The target is a HIT domain-containing protein.

Target sequence: MNDLSACPFCDRIQRGEYDGLSGAVAHFEPLNPVTPGHRLFVPTVHVEHPNWGAVGNAMNHAELHASGQPWDFNLITSSGAAATQSVPHLHIHYVPRRPDDGLHLPWTGQKRGHHA

Starting binder sequence: SREEAVRELERIYERVKDRISDRSASAIEYMIESLEYVRNSKNRELRRSVAEGAEEVRRSVLAADGRDRELDEAIEALKEYLAS

A model of the two together, with the target as the first chain:
């Protein structure tokens, strides 16, 4: 039995440890940001797997945030270990992008002669 | 009570779910789950946030599936109760 009784995102939300909270979505900086401005948008209820309502709501709030920023961006959510979901609480990554920032997407990191 | 309000929304959802899109049904289920999560919470900011979410769900359902009077009334009652 995995001890998943303490979810770090639930814990942060319950303690008010977020930068904003609106429409049942909290947002805050991840522990290890990959680019300046990297932010998580997290439903306040503990939802482990995507469902249309939770994903849609969180994505809307992430896009609202992104629309106020000067950067191109990715909005990414991952479900399951193969997709690198390490916290089993639905979250949307807002990842600001810059030219040549070195960040890869599934289709940009494939081994088809892509060599630095 | 908040418990009674949540159960009424669930009852209404069961009556309307076959008349609305899968996306709208999922959004309503998410909102019911969110309301159950906060119904006994002493965190007023969290309760208010969920009330805002309920309104956002109502608007999304209206845009996708048109008006449903019973659902609108149930969501409005829950929002007012949670915001207090």
């Amino acid at each position: 039995m995995n001890d998943l009784s303490a979810c770090p995102f639930c814990d942060r939300i319950q303690r008010g440890e977020y930068d904003g909270l609106s429409g049942a979505v909290a947002h805050f900086e991840p522990l290890n940001p990959v680019t300046p401005g990297h932010r998580l948008f997290v439903p306040t209820v503990h939802v482990e797997h995507p469902n249309w309502g939770a994903v849609g709501n969180a994505m809307n709030h992430a896009e609202l945030h992104a629309s106020g920023q000067p950067w191109d961006f990715n909005l990414i959510t991952s479900s399951g270990a193969a997709a690198t979901q390490s916290v089993p609480h639905l979250h949307i990554h807002y990842v600001p992008r810059r030219p040549d920032d070195g960040l890869h997407l599934p289709w940009t990191g494939q081994k088809r002669g892509h060599h630095a | 009570s908040r418990e009674e309000a949540v159960r009424e929304l669930e009852r209404i959802y069961e009556r309307v779910k076959d008349r609305i899109s899968d996306r709208s049904a999922s959004a309503i289920e998410y909102m019911i789950e969110s309301l159950e999560y906060v119904r006994n919470s002493k965190n007023r900011e969290l309760r208010r946030s969920v009330a805002e979410g309920a309104e956002e769900v109502r608007r999304s359902v209206l845009a996708a599936d048109g008006r449903d009077r019973e659902l609108d009334e149930a969501i409005e009652a829950l929002k007012e109760y949670l915001a207090s």

All structures and changes in binding described here are computational predictions, not experimental observations.

## Design 1: E56→R

Binder E56, on helix 3, hydrogen-bonds to target H61. With arginine in its place, the design is predicted to bind worse than the starting sequence. The model finds no reliable placement for this variant, so its contacts are unknown. Reversing the charge beside the histidine is a plausible cause, and glutamate stays.

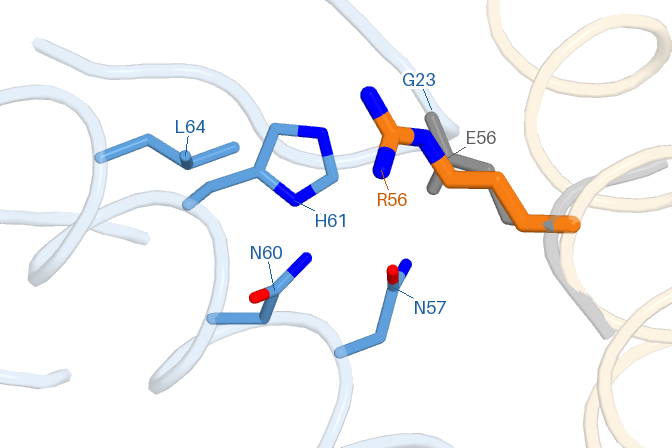
E56→R near target N57, N60 and H61, with the old side chain in gray, the new one in orange and target residues in blue. The close-ups each come from a single predicted structure, whose polar contacts are dashed; some don't hold up in repeat predictions, and the text doesn't count them.

## Design 2: L46→R

Binder L46, also on helix 3, rests against target T44. Changing it to arginine is expected to hurt, and the starting sequence remains the best design so far. The bound arrangement becomes uncertain, possibly because a long, charged side chain is costly to shield from water where leucine packed.

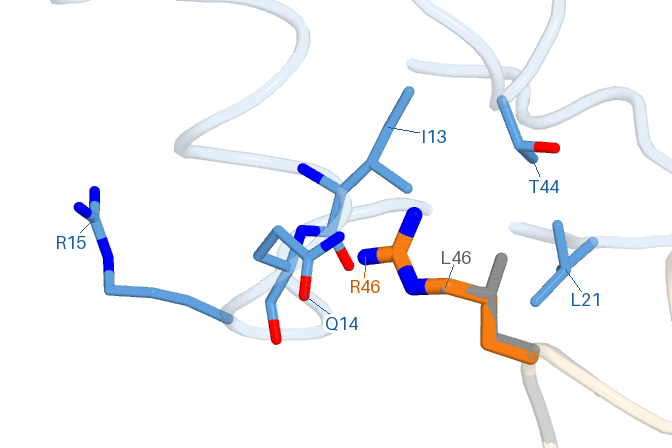
L46→R overlaid on the earlier pose, near target Q14, R15, L21 and T44.

## Design 3: Y37→D

On helix 2, binder Y37 hydrogen-bonds to target Q14 and lies against target T44 and V45. Computed binding goes up when it becomes aspartate, and the mutation is carried forward.

Of those partners, the shorter D37 reaches only V45. Elsewhere, binder Y30 and E56 gain hydrogen bonds to target N57, while Y30 loses its contact with target P43 and its bond to the backbone of target A24. Removing the bulky ring may let the binder settle toward N57.

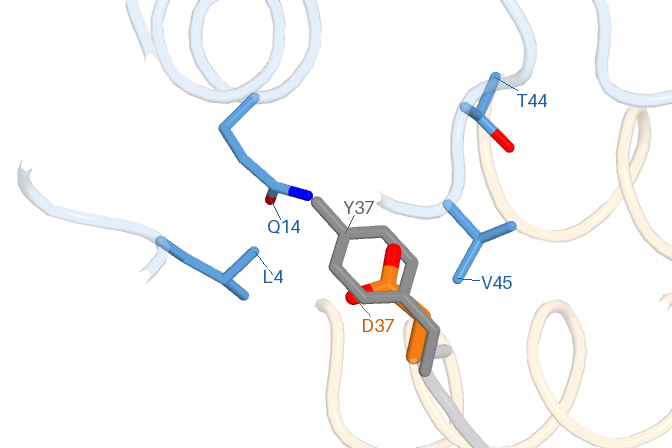
Y37→D with target Q14, T44 and V45.

## Design 4: Y30→F

Binder Y30, on helix 2, sits against target V45, G53, A54 and N57 and hydrogen-bonds to N57. Phenylalanine keeps the ring and removes the hydroxyl. Predicted affinity decreases sharply relative to design 3, which remains the best design so far. No dependable complex emerges. Loss of the hydrogen bond could contribute in this sequence, but that does not establish a general need for the hydroxyl.

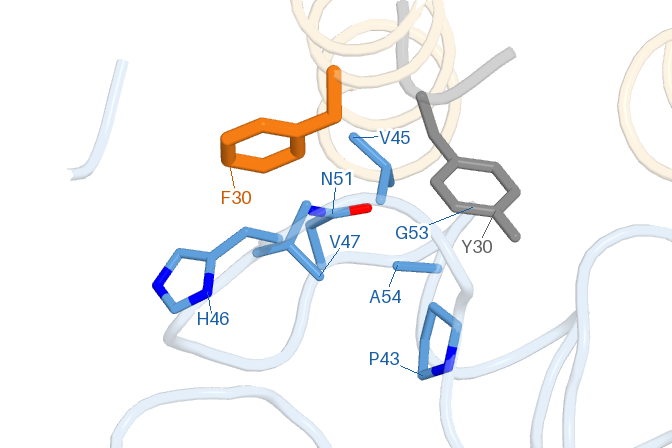
Y30→F superimposed on the earlier pose, among target P43, V45, G53 and A54.

## Design 5: I12→V, Y30→F, E33→L and L35→A

Here Y30→F, at the ring facing target V45, G53, A54 and N57, comes with I12→V, E33→L and L35→A. Binder E33 only grazes target V45 and V47, while binder I12 (helix 1) and L35 (helix 2) have no lasting contact with the target. The combination is expected to be a stronger binder than design 3, and all four mutations are kept.

F30 retains the tyrosine's packing partners and adds target P43, although neither it nor binder E56 now hydrogen-bonds to target N57. Binder L33 remains marginal, and V12 and A35 stay out of the interface. The hydroxyl is thus dispensable in this setting. The accompanying mutations may adjust how the helices present the ring, but none can be credited individually.

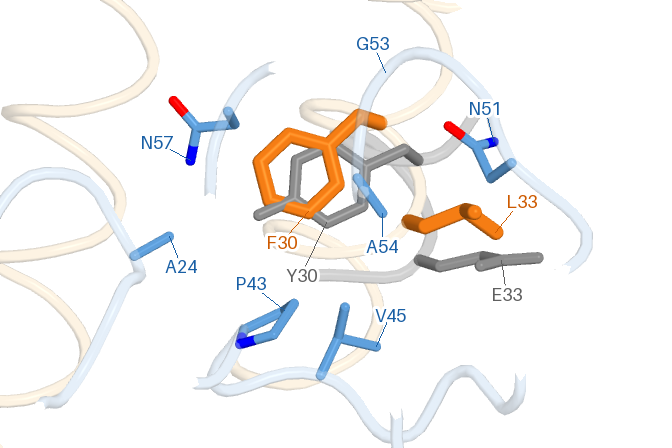
Y30→F and E33→L with target P43, V45, G53, A54 and N57.

## Design 6: V50→I

Binder V50, on helix 3, lightly brushes target A24 and T44. The isoleucine variant is predicted to bind worse than design 5 and is dropped. It makes the same faint contacts, so these do not explain the loss, though there may be little room for an extra carbon.

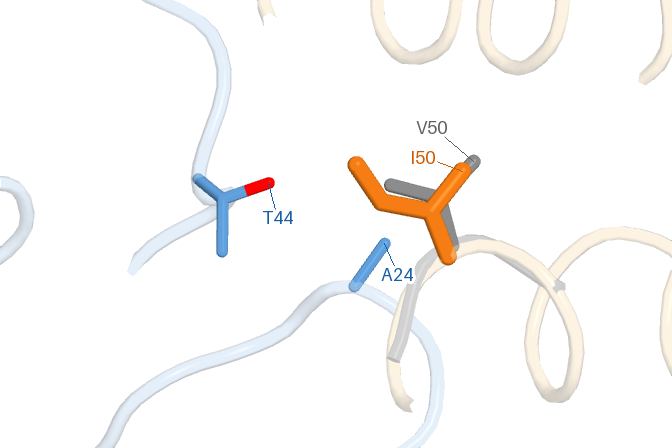
V50→I beside target A24 and T44.

## Design 7: V50→E

The same valine, just within reach of target A24 and T44, now becomes glutamate. Computed binding goes down steeply, and the model cannot place the binder with confidence. Partly burying a charge is a likely penalty. Together with the isoleucine result, this suggests that the position suits a compact, nonpolar side chain, and V50 is retained.

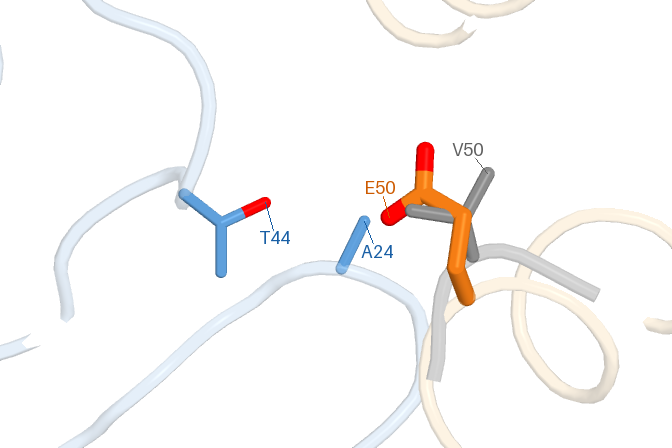
V50→E overlaid on the earlier pose, beside target A24 and T44.

## Design 8: E56→K

Lysine replaces binder E56, the hydrogen-bond partner of target H61. The result is expected to be a much weaker binder than design 5 and is set aside. K56 still hydrogen-bonds to H61, so the presence of that bond is not enough. Since arginine also lowers predicted affinity, this site appears to prefer a negative charge to a long, positive side chain.

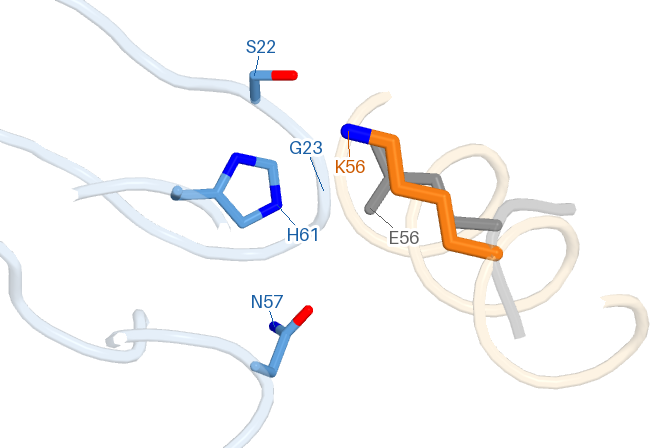
E56→K with target S22, G23, N57 and H61.

## Design 9: A27→E

Binder A27, on helix 2, makes only glancing contact with target G53. Predicted affinity increases with glutamate here, making this the best design so far. E27 is just as peripheral as the alanine, and no new contact accounts for the gain. Longer-range electrostatics or better solvation at the edge of the interface could be involved.

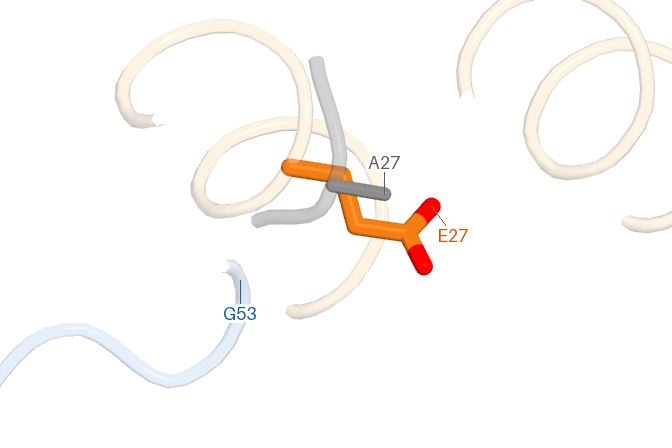
A27→E next to target G53.

## Design 10: D22→V, R23→I, L46→Q and S49→W

On helix 2, D22→V and R23→I alter binder residues that respectively brush and rest on target W52. On helix 3, L46→Q replaces a leucine lying against target L21 and T44. S49→W replaces a serine that touches target L21 and hydrogen-bonds to the backbone of target G23 and A24. Together, the mutations are expected to hurt greatly, and none is kept.

The variant has no well-defined binding mode. Tryptophan would probably crowd the close backbone approach around binder S49, but the effects of the four mutations cannot be separated.

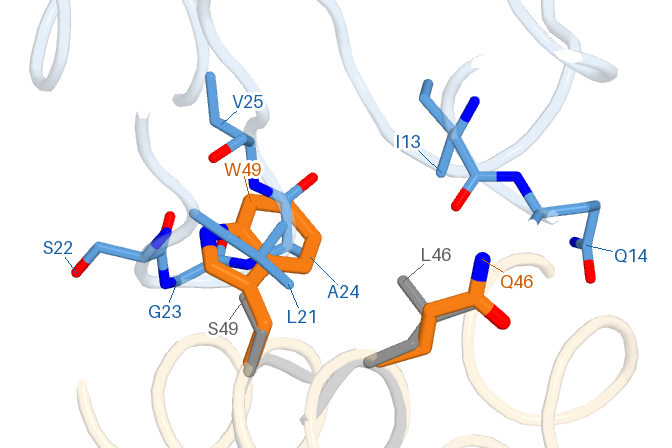
S49→W and L46→Q placed on the earlier pose, near target L21, S22, G23 and A24.

## Design 11: E45→F

Binder E45, on helix 3, hydrogen-bonds to target Y18 and lies along target Y18 and L21. With phenylalanine, the design is predicted to bind far worse than design 9, so glutamate stays. The resulting complex is too uncertain to interpret. Although a ring might seem suited to these neighbors, it cannot replace the carboxylate as an acceptor for the tyrosine hydroxyl, which may explain the loss.

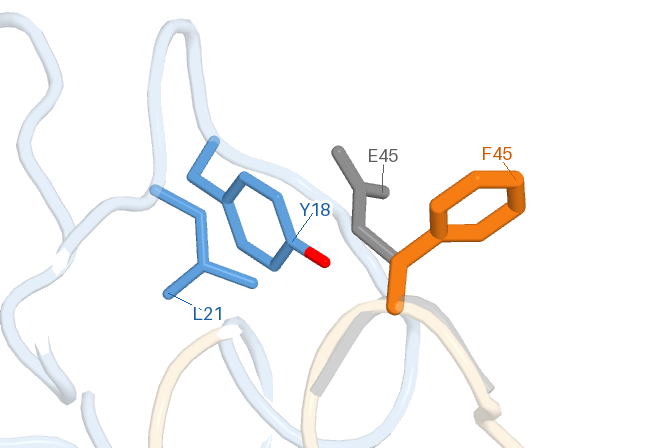
E45→F superimposed on the earlier pose, with target Y18 and L21.

## Design 12: A83→L

Binder A83 lies near the end of helix 4 and has no persistent contact with the target. Replacing it with leucine is expected to help, and this becomes the best design so far. L83 does not engage the target either, so the contacts offer no explanation. An indirect effect on the binder's own packing is possible.

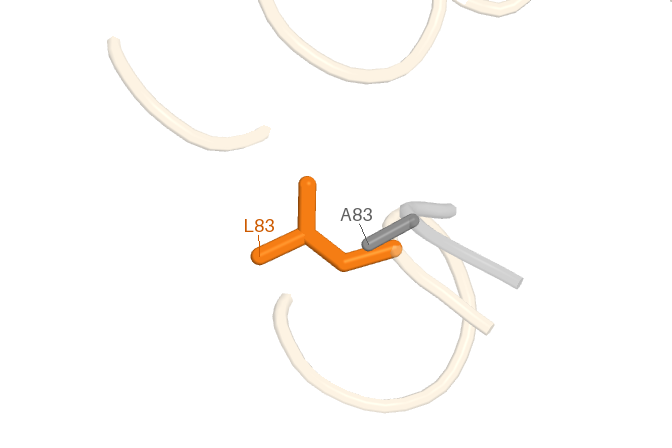
A83→L, with no target residue close enough to be drawn.

## Design 13: S26→L

Binder S26, on helix 2, sits against target W52 and hydrogen-bonds to the backbone of target G53. With leucine, computed binding goes down relative to design 12, and serine is retained. L26 still meets W52, but the hydrogen bond disappears, as does the contact between binder D22 and W52. The larger side chain lacks a hydroxyl and may also hold this end of the helix away from the target.

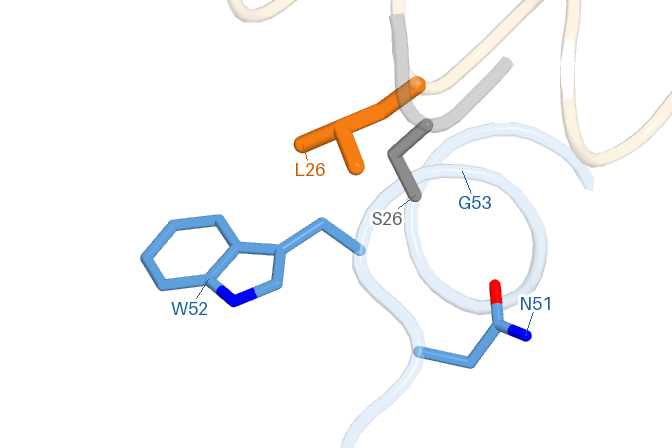
S26→L with target N51, W52 and G53.

## Design 14: F30→T, D37→Y, E45→W and S49→L

F30→T removes the binder ring that covers target P43, V45, G53, A54 and N57, and D37→Y restores tyrosine beside target V45. E45→W and S49→L replace the side chains that hydrogen-bond to target Y18 and to the backbone of target G23 and A24, respectively. Predicted affinity decreases markedly, and the whole set is discarded.

The model settles on no trustworthy arrangement. Losing ring packing and polar anchors at once probably weakens the hold of both helices, though no single mutation can be blamed.

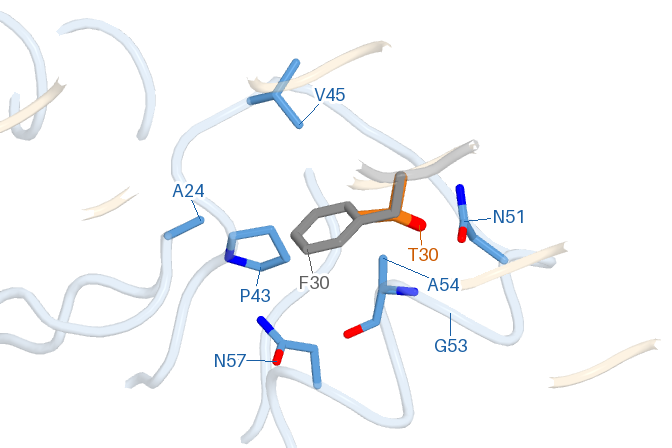
F30→T overlaid on the earlier pose, among target P43, V45, G53, A54 and N57.

## Design 15: G53→S

The binder's own G53, on helix 3, makes slight contact with target G23. The serine variant is expected to be a far weaker binder than design 12 and is not kept. S53 presses more fully against G23, while binder D22 loses contact with target W52. Adding a side chain this near the target loop may disturb how the rest of the binder sits.

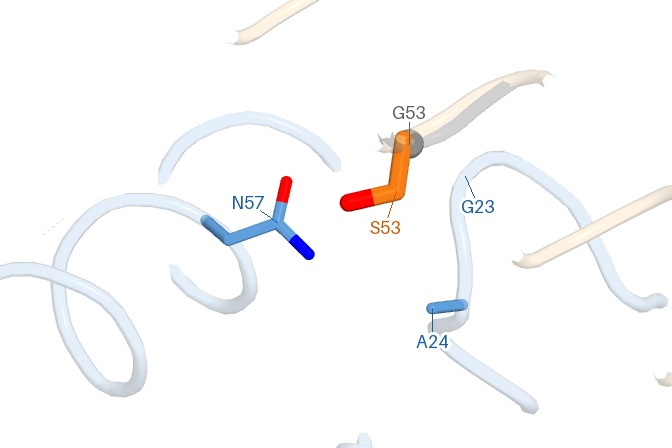
Binder G53→S facing target G23, A24 and N57.

## Design 16: S34→N

Binder S34, on helix 2, skims target A24 and V45. Computed binding goes down substantially when it becomes asparagine, so serine stays.

N34 rests against V45, and the binder shifts on the target. Binder R23 now meets target N60, and binder E27 hydrogen-bonds to target N57 and H61. In exchange, binder D22 and S26 leave target W52, and S26 loses its bond to the backbone of target G53. The larger residue seems to push helix 2 into a position whose new contacts do not repay those lost.

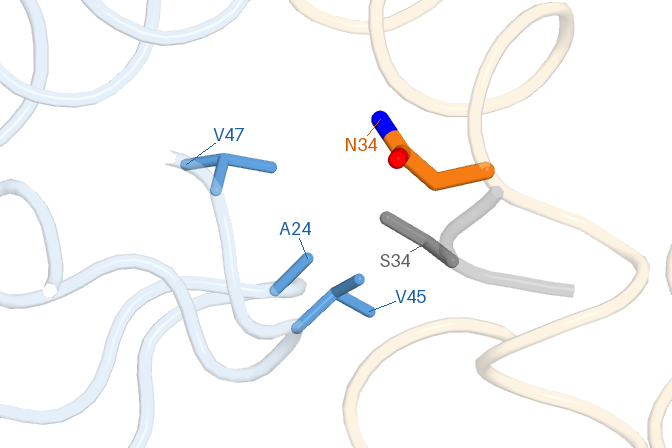
S34→N with target A24, V45 and V47.

## Design 17: G53→H

Binder G53, at the fringe of target G23, now becomes histidine. The design is predicted to bind worse than design 12, and glycine is retained.

H53 reaches target G23, A24 and N57, and binder F30 gains contact with target V47, but binder D22 again parts from target W52. Histidine costs less than the smaller serine, so bulk alone is not the explanation. Both may unsettle the fit that glycine allows, with histidine's added packing recovering part of the loss.

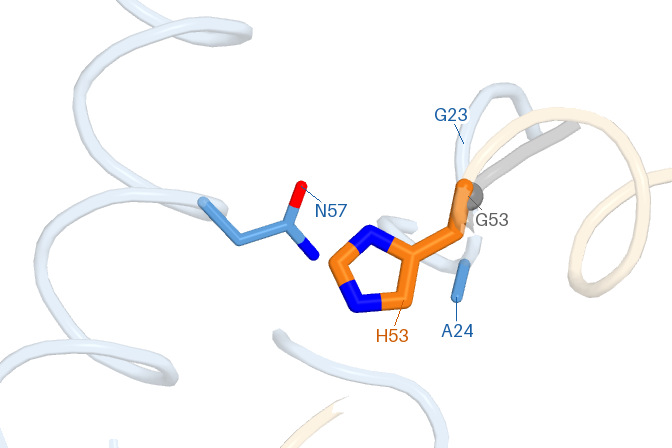
Binder G53→H facing target G23, A24 and N57.

## Design 18: E27→L, D37→L, L46→K and E56→K

E27→L and D37→L remove binder carboxylates near target G53 and V45, respectively. L46→K replaces the leucine against target L21 and T44, and E56→K replaces the glutamate bonded to target H61. The combination is expected to hurt severely and is not carried forward.

Its position on the target is unresolved. Every mutation makes the binder's net charge more positive, which may be unfavorable here. E56→K is already costly alone in design 8, but the share of each mutation in this set is unknown.

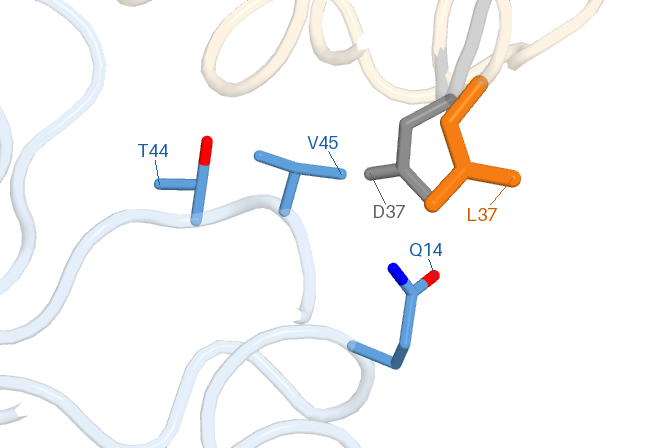
D37→L placed on the earlier pose, near target Q14, T44 and V45.

## The final design

Design 12 is the best overall, carrying I12→V, A27→E, Y30→F, E33→L, L35→A, Y37→D and A83→L. It is predicted to bind far better than the starting sequence, and its interface is modelled with confidence.

Final binder sequence: SREEAVRELERVYERVKDRISDRSASEIEFMILSAEDVRNSKNRELRRSVAEGAEEVRRSVLAADGRDRELDEAIEALKEYLLS

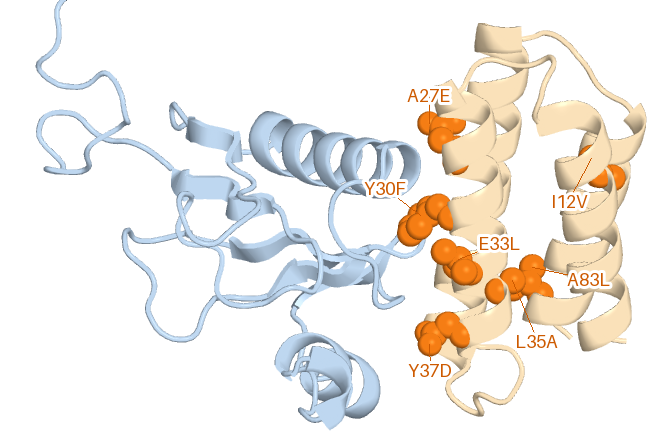
The final complex, with the target in pale blue, the binder in pale orange and side chains that differ from the start as orange spheres.

## What the target wants from a binder

The predictions favor an interface carried by binder helices 2 and 3. On helix 2, an aromatic ring at position 30 covers target P43, V45, G53, A54 and N57, although phenylalanine is favored over tyrosine only alongside the other mutations of design 5. Binder L33 and a short D37 rest on target V45. Binder D22 and S26 meet target W52, with the small serine also bonding to the backbone of target G53.

On helix 3, the favored design has glutamates at positions 45, 52 and 56, which hydrogen-bond to target Y18, S22 and H61, respectively. A nonpolar L46 covers target L21 and T44, and a small, polar S49 bonds to the backbone of target G23 and A24. Support for binder E52 and S49 is mainly structural, since neither is mutated alone.

The predictions disfavor positive charge at binder positions 46 and 56, an aromatic ring at 45, and larger replacements for binder S26, S34, V50 and G53. At this site, preserving a close fit and the existing polar anchors appears to matter more than adding contacts.